Scientist: How does a small helical binder hold on to a surface where greasy side chains lie among charged groups and exposed backbone? That is the problem at this site on phosphoribosylglycinamide formyltransferase from Bacteroidota.

The target sequence is: MLKIAVLASGSGSNAESLVRYFRDSDVASVKLIVTNNPKAGVIERAKRLNVDTHVFSPKTGSQEVLTILNDHIDVVVLAGYLQMIPKEWTQAFQGRMLNIHPSLLPRFGGKGMYGKHVHKAVSESGINETGITIHLVNEAYDEGAVVAQYKVDIEPGAAPEIIEESVRELELEYYGPTIERWIEQIALGN

The starting 64-residue minibinder is: SREAFKAYQAFGQKYGEILKIEDKEEAIKALKALKAKYPDAAKLYAQMILKADPDNEFGKILKQ

In silico complex, binder last:
């Protein structure tokens, strides 16, 4: 059974969804939640979910995190983690670190495109479709290889908070199953 | 299988080290040795790399 660490900086709704999803999995489980923010809501969620947490400072604690990840973790999953990923982490977890982006990449990606900024840009563009992109975090590529994308229809010019809600529904529905399917593909050796 | 994942993991760790190599000829030589050692993992990594960047030189080498 593979061991997952989830990295989060905020409320942790995706982290909770992943913990609950993998409770019934035969292939992997969430063993650790890591956060850079001692005030993050995910810490309280982790306590209620009975999942270990590690809180660290990006300024001083990144090497200790890497040691914990190397010693105990098979797959790293980013879920609302708002800090730059240290190069040493990406190098150690080449092909074993996943992220979720709240748009259909390559659209609405790049510098400054995170959180509410993405939803605002989608709203202003007037497109009638948005979604999520689940991808590997890879130093060789700005965004890494796409594992999956999931689409949802939106009203052109919908308010950013409506777009955010639609995207959140996709995240909560698809992130866990997508990670599990990806793990099964790698573990089976295709 | 756990063996397949361990090979995938070992490949990824070594691949991360290869990306640090500044001398391109040295990096390519190391990459070819890594492919020979873990051929099934090399196929998986080639697929990932080329899906993201079809022109990637390392991805093409791993696919060959």
């Amino acid at each position: 059974m593979l061991k997952i660490a989830v990295l989060a900086s905020g409320s942790g709704s995706n982290a909770e969804s992943l913990v609950r999803y993998f409770r019934d999995s035969d292939v992997a489980s969430v063993k650790l939640i890591v956060t850079n923010n001692p005030k993050a809501g995910v810490i309280e969620r982790a306590k209620r979910l009975n999942v270990d947490t590690h809180v660290f400072s990006p300024k001083t604690g990144s090497q200790e995190v890497l040691t914990i990840l190397n010693d105990h973790i098979d797959v790293v999953v980013l879920a609302g983690y708002l800090q730059m990923i240290p190069k040493e982490w990406t190098q150690a977890f080449q092909g074993r670190m996943l992220n979720i982006h709240p748009s259909l990449l390559p659209r609405f990606g790049g510098k400054g495109m995170y959180g509410k900024h993405v939803h605002k840009a989608v709203s202003e563009s007037g497109i009638n479709e948005t979604g999520i992109t689940i991808h590997l975090v890879n130093e060789a590529y700005d965004e890494g290889a796409v594992v999956a994308q999931y689409k949802v229809d939106i009203e052109p010019g919908a308010a950013p908070e409506i777009i955010e809600e639609s995207v959140r529904e996709l995240e909560l529905e698809y992130y866990g199953p997508t990670i599990e399917r990806w793990i099964e593909q790698i573990a089976l050796g295709n | 299988s756990r063996e397949a994942f361990k090979a995938y993991q070992a490949f990824g760790q070594k691949y991360g080290e290869i990306l640090k190599i500044e001398d391109k000829e040295e990096a390519i030589k190391a990459l070819k040795a890594l492919k020979a050692k873990y051929p099934d993992a090399a196929k998986l990594y080639a697929q990932m790399i080329l899906k993201a960047d079809p022109d990637n030189e390392f991805g093409k080498i791993l696919k060959q």

Colleague: All structures and effects here are computed rather than measured, by comparing predicted interfaces. Each trial mutates the parent, meaning the best design so far.

Scientist: What is your best estimate for Y45F, in the binder's third helix: does it strengthen, weaken or preserve binding?

Colleague: It strengthens it greatly, by this estimate, and becomes the parent. Tyr45 lies against target Gln94 and Gly95 and hydrogen-bonds to the Gln94 backbone. Phe45 keeps both contacts without the bond, so the hydroxyl may cost more to remove from water than it repays.

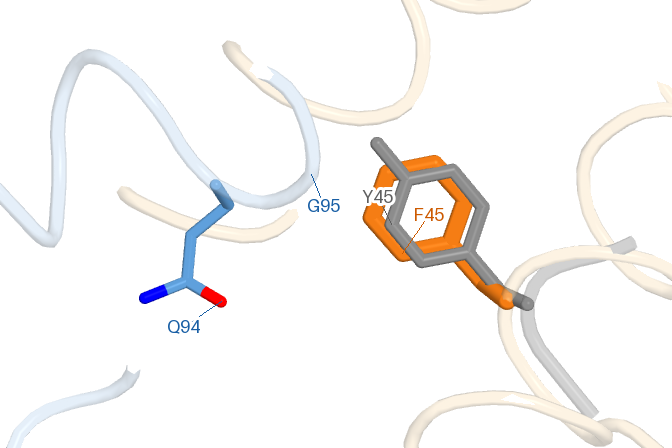
Y45F beside target Gln94 and Gly95, with the old side chain gray, the new one orange and target residues blue. Each close-up shows one of several predicted models, with close polar atoms joined by dashes; the discussion ignores those that don't recur across predictions.

Scientist: Is it true that A52M, in the same helix, leaves binding unaffected?

Colleague: No, predicted binding drops, so Ala52 stays. Alanine rests on target Gly144 and Ala145, whereas methionine reaches Asn138 instead. Binder Lys51 also loses its hydrogen bond to target Val146, and binder Phe5 its contact with target Arg96, suggesting that the extra bulk nudges the binder.

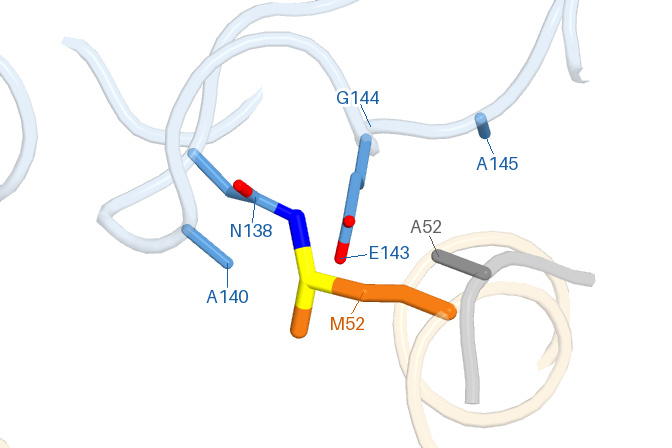
A52M with target Asn138, Gly144 and Ala145.

Scientist: Does Q9K, in the first helix, strengthen binding?

Colleague: Yes, it is predicted to, and it is carried forward. Gln9 only leans on target Arg96. Lys9 keeps that contact and adds a salt bridge to target Asp74, which apparently outweighs having a positive charge near the arginine.

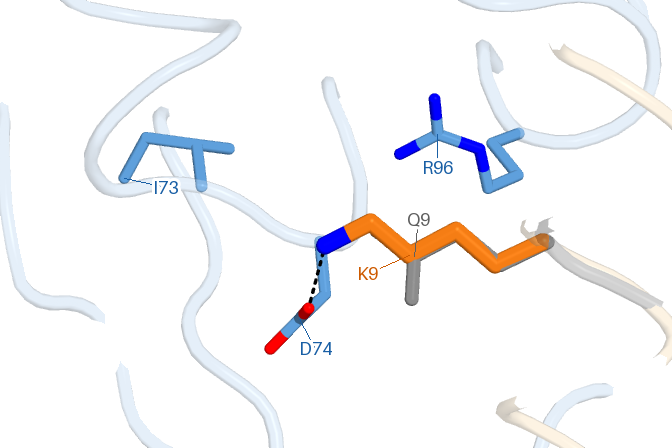
Q9K with target Ile73, Asp74 and Arg96.

Scientist: Would you expect A52Y to strengthen, weaken or preserve binding?

Colleague: Weaken it greatly, by this estimate, so the parent stands. Ala52 sits against target Gly144, but with tyrosine the binder cannot be placed reliably. Together with methionine, that suggests little room beside this loop.

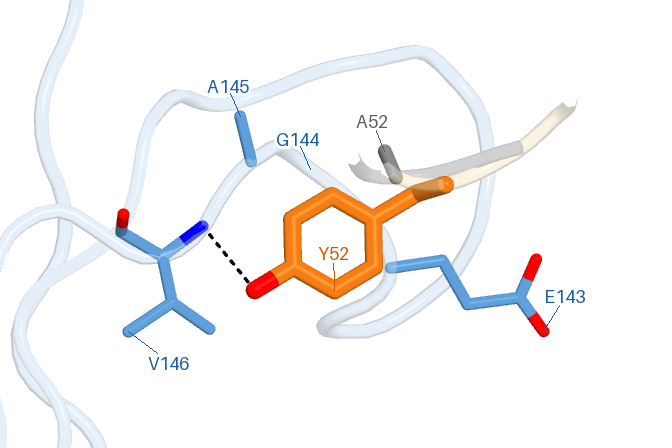
A52Y with target Glu143, Gly144, Ala145 and Val146.

Scientist: Would K9R leave binding unaffected?

Colleague: No, modelled binding falls sharply, and Lys9 stays. Arginine still pairs with target Asp74, still lies by Arg96, and adds a hydrogen bond to the Asn70 backbone. Target Ala187 now touches binder Phe5 instead of Ala4. These contacts don't explain so large a loss.

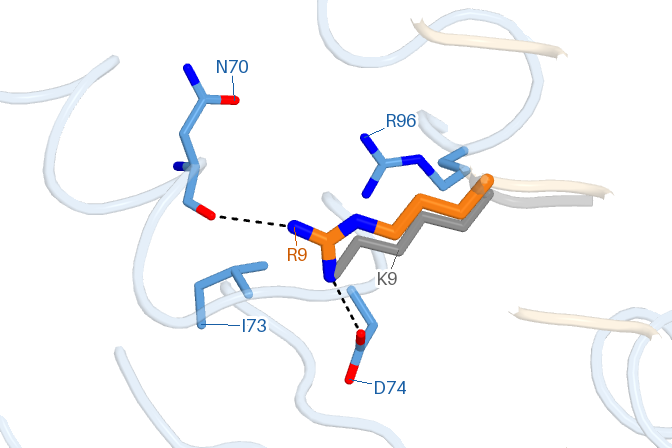
K9R with target Asn70, Asp74 and Arg96.

Scientist: Does F45I strengthen binding?

Colleague: No, predicted binding gets much weaker, so Phe45 remains. Its ring covers target Gln94 and Gly95, while isoleucine yields no trustworthy arrangement of the complex. A flat ring probably fits this stretch of backbone better than a branched side chain.

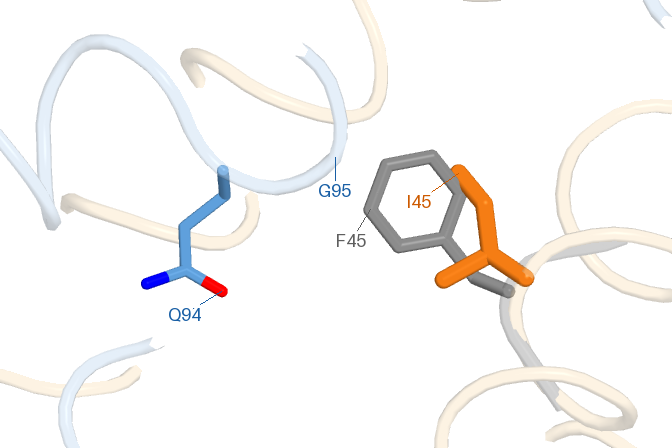
F45I laid onto the parent's pose, with target Gln94 and Gly95.

Scientist: What is your estimate for K9N: stronger, weaker or unchanged?

Colleague: Much weaker, by this estimate, and the parent keeps lysine. Asn9 still touches target Arg96 but loses the Asp74 salt bridge. Binder Phe5 also leaves Arg96, while binder Asp53 meets target Tyr141. The missing charge plausibly matters, though arginine's result says that charge alone is not enough.

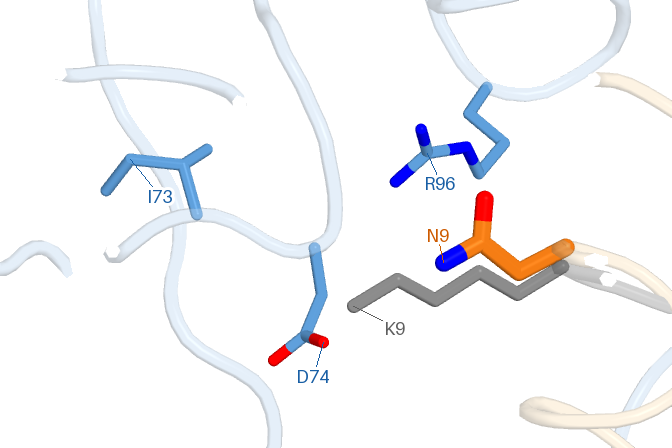
K9N with target Ile73, Asp74 and Arg96.

Scientist: Is binding unaffected by Y15L, in the first helix?

Colleague: No, it is predicted to drop steeply, so Tyr15 stays. The tyrosine lies against target Gln94, and with leucine the binder's placement becomes uncertain. Leucine may lack the reach or broad face needed there.

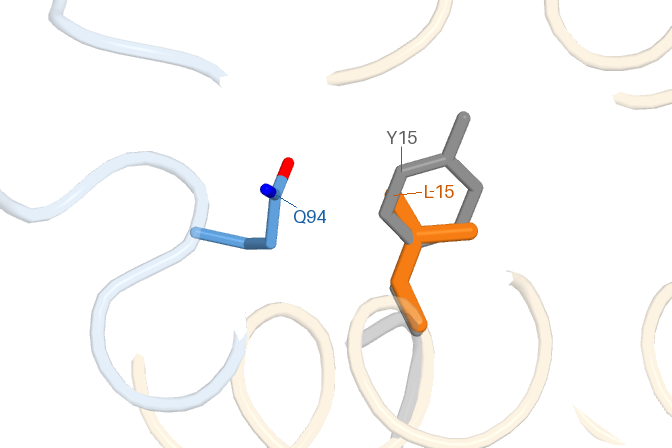
Y15L laid onto the parent's pose, with target Gln94.

Scientist: Does Y8F, also in the first helix, strengthen binding?

Colleague: No, computed binding gets far weaker, and Tyr8 is retained. It hydrogen-bonds to the backbone of target Gly95 and nestles against that residue, Arg96, Trp182 and Ile186. With phenylalanine the binder shifts, and the ring meets target Leu2 and Ile186. This hydroxyl seems to fix the binder's position, unlike the one at binder position 45.

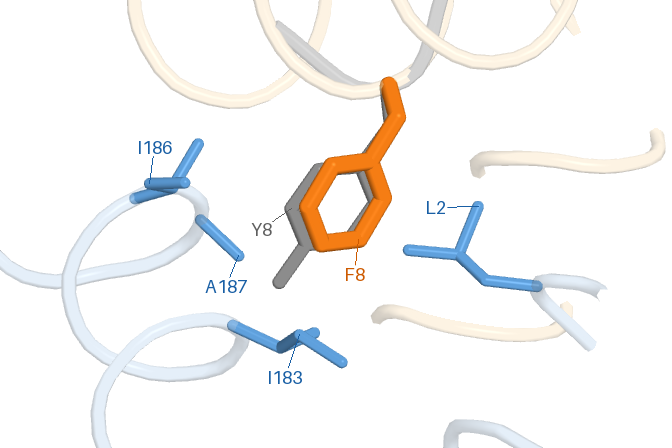
Y8F with the parent laid onto the new pose, beside target Leu2, Ile183, Ile186 and Ala187.

Scientist: Would K51L, in the third helix, strengthen, weaken or preserve binding?

Colleague: Preserve it, by this estimate, and the parent is unchanged. Leucine keeps the contact with target Ala145 but gives up lysine's hydrogen bond to the Val146 backbone. Binder Ala4 also leaves target Ala187. Neither lost interaction appears essential.

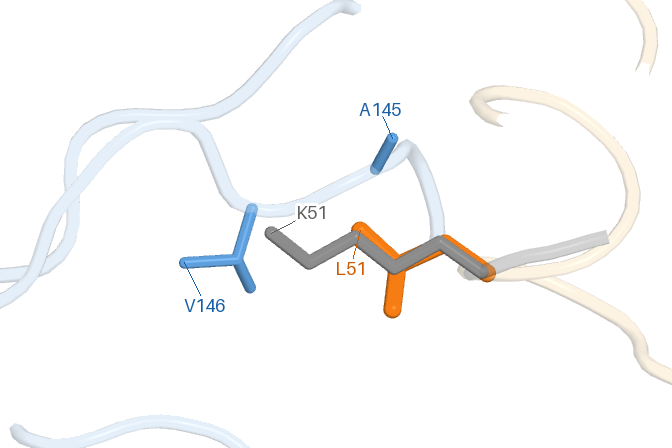
K51L with target Ala145 and Val146.

Scientist: Is it true that L44G, in that helix too, leaves binding unaffected?

Colleague: Yes, essentially unaffected in the prediction, and the parent keeps Leu44. It only grazes target Ile186 and Asn190, and glycine makes no lasting contact, so there is probably little to lose.

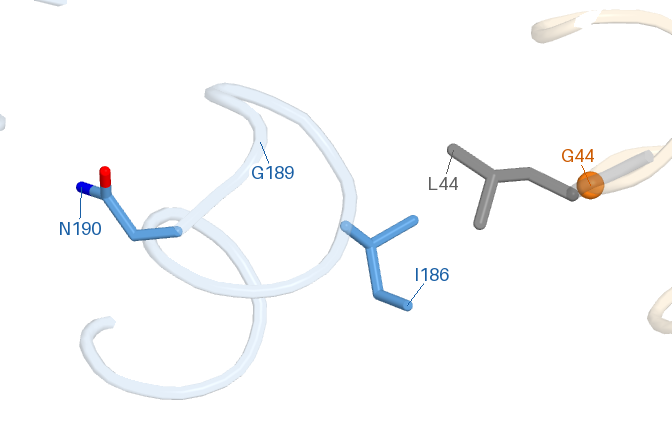
L44G with target Ile186, Gly189 and Asn190.

Scientist: Does S1Y, at the binder's amino terminus, strengthen binding?

Colleague: No, predicted binding stays about the same, so Ser1 remains. Its backbone hydrogen-bonds to that of target Ala187. Tyrosine replaces this with contacts to target Val27, Glu184 and Ala187, while binder Leu44 settles against target Ile186 and Gly189. The gains and the loss may cancel.

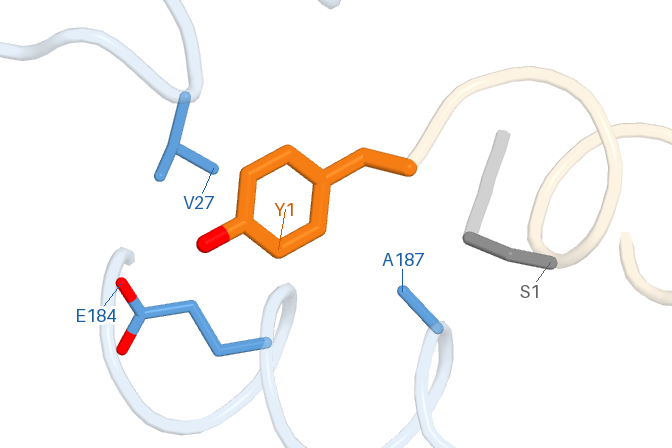
S1Y with target Val27, Glu184 and Ala187.

Scientist: What is your best estimate for R2L, at the start of the first helix?

Colleague: It strengthens binding, by this estimate, and joins the parent. Binder Arg2 merely brushes target Met1, whereas the new leucine rests against the target's own Leu2. That likely extends the hydrophobic contact made by binder Phe5.

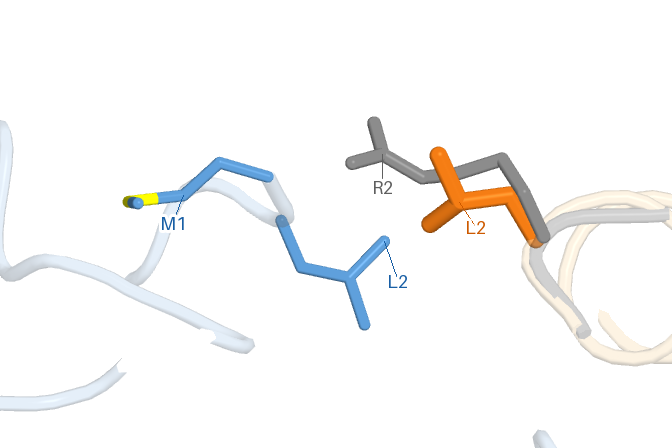
R2L with target Met1 and Leu2.

Scientist: Would L19P, late in the first helix, leave binding unaffected?

Colleague: No, expected binding drops greatly, and Leu19 stays. It touches target Gln94, while the proline variant has no dependable placement. Proline lacks the backbone hydrogen that a helix uses, so distortion could matter as much as the lost contact.

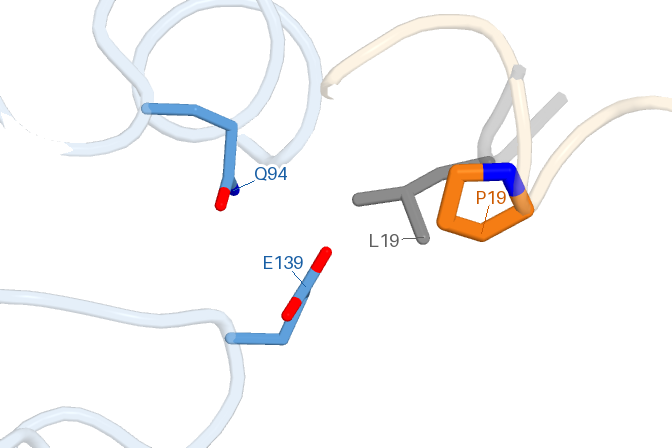
L19P laid onto the parent's pose, with target Gln94 and Glu139.

Scientist: Does F5E, in the first helix, strengthen binding?

Colleague: No, predicted binding gets far weaker, so the parent stands. Phe5 sits among target Leu2, Val75 and Ile186, and with glutamate no convincing complex emerges. Burying a charge among those greasy side chains is probably costly.

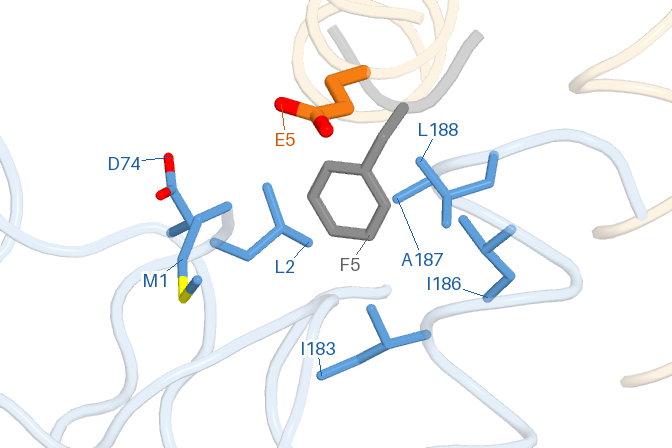
F5E with target Leu2, Asp74, Ile183 and Ile186.

Scientist: Would F5M strengthen, weaken or preserve binding?

Colleague: Weaken it greatly, by this estimate, and Phe5 is kept. Methionine still meets target Leu2 and Ile186 but misses Val75. Being hydrophobic seems insufficient without the ring's size and shape.

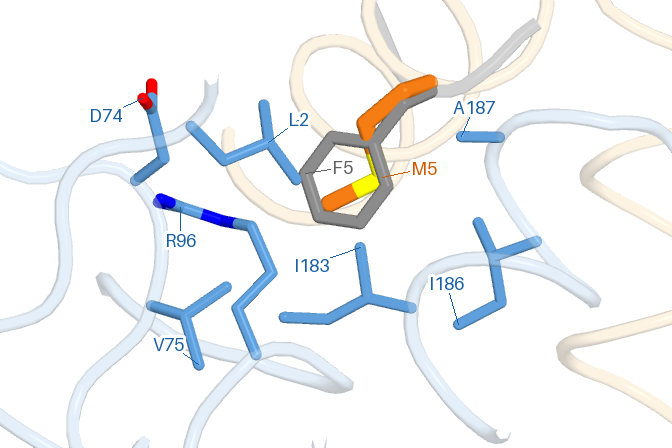
F5M with target Leu2, Val75 and Ile186.

Scientist: Which design comes out best overall?

Colleague: The one carrying Y45F, Q9K and R2L. It is predicted to bind far better than the start, with a confidently modelled interface.

Its sequence is: SLEAFKAYKAFGQKYGEILKIEDKEEAIKALKALKAKYPDAAKLFAQMILKADPDNEFGKILKQ

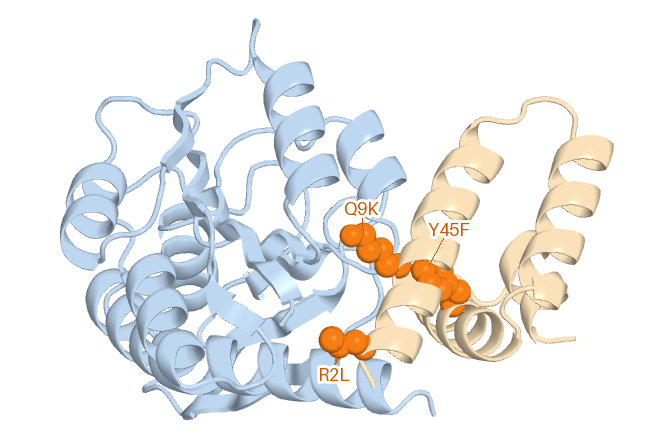
The whole final complex, with the target pale blue, the binder pale orange and the side chains changed by R2L, Q9K and Y45F as orange spheres.

Scientist: So what does this target want from a binder?

Colleague: The predictions favor hydrophobic cover for the patch formed by target Leu2, Val75 and Ile186, supplied by binder Phe5 with a leucine beside it at position 2. Along target Gln94 and Gly95 they favor aromatic rings: binder Tyr8 with its hydroxyl, Tyr15, and Phe45 without a hydroxyl. Opposite target Asp74, lysine at binder position 9 does better than glutamine, asparagine or arginine.

Binder positions 1, 44 and 51 tolerate the mutations tried. The predictions argue against bulk at binder position 52, proline at 19, a negative charge at 5, and flexible or branched side chains in place of the rings at 5, 15 and 45.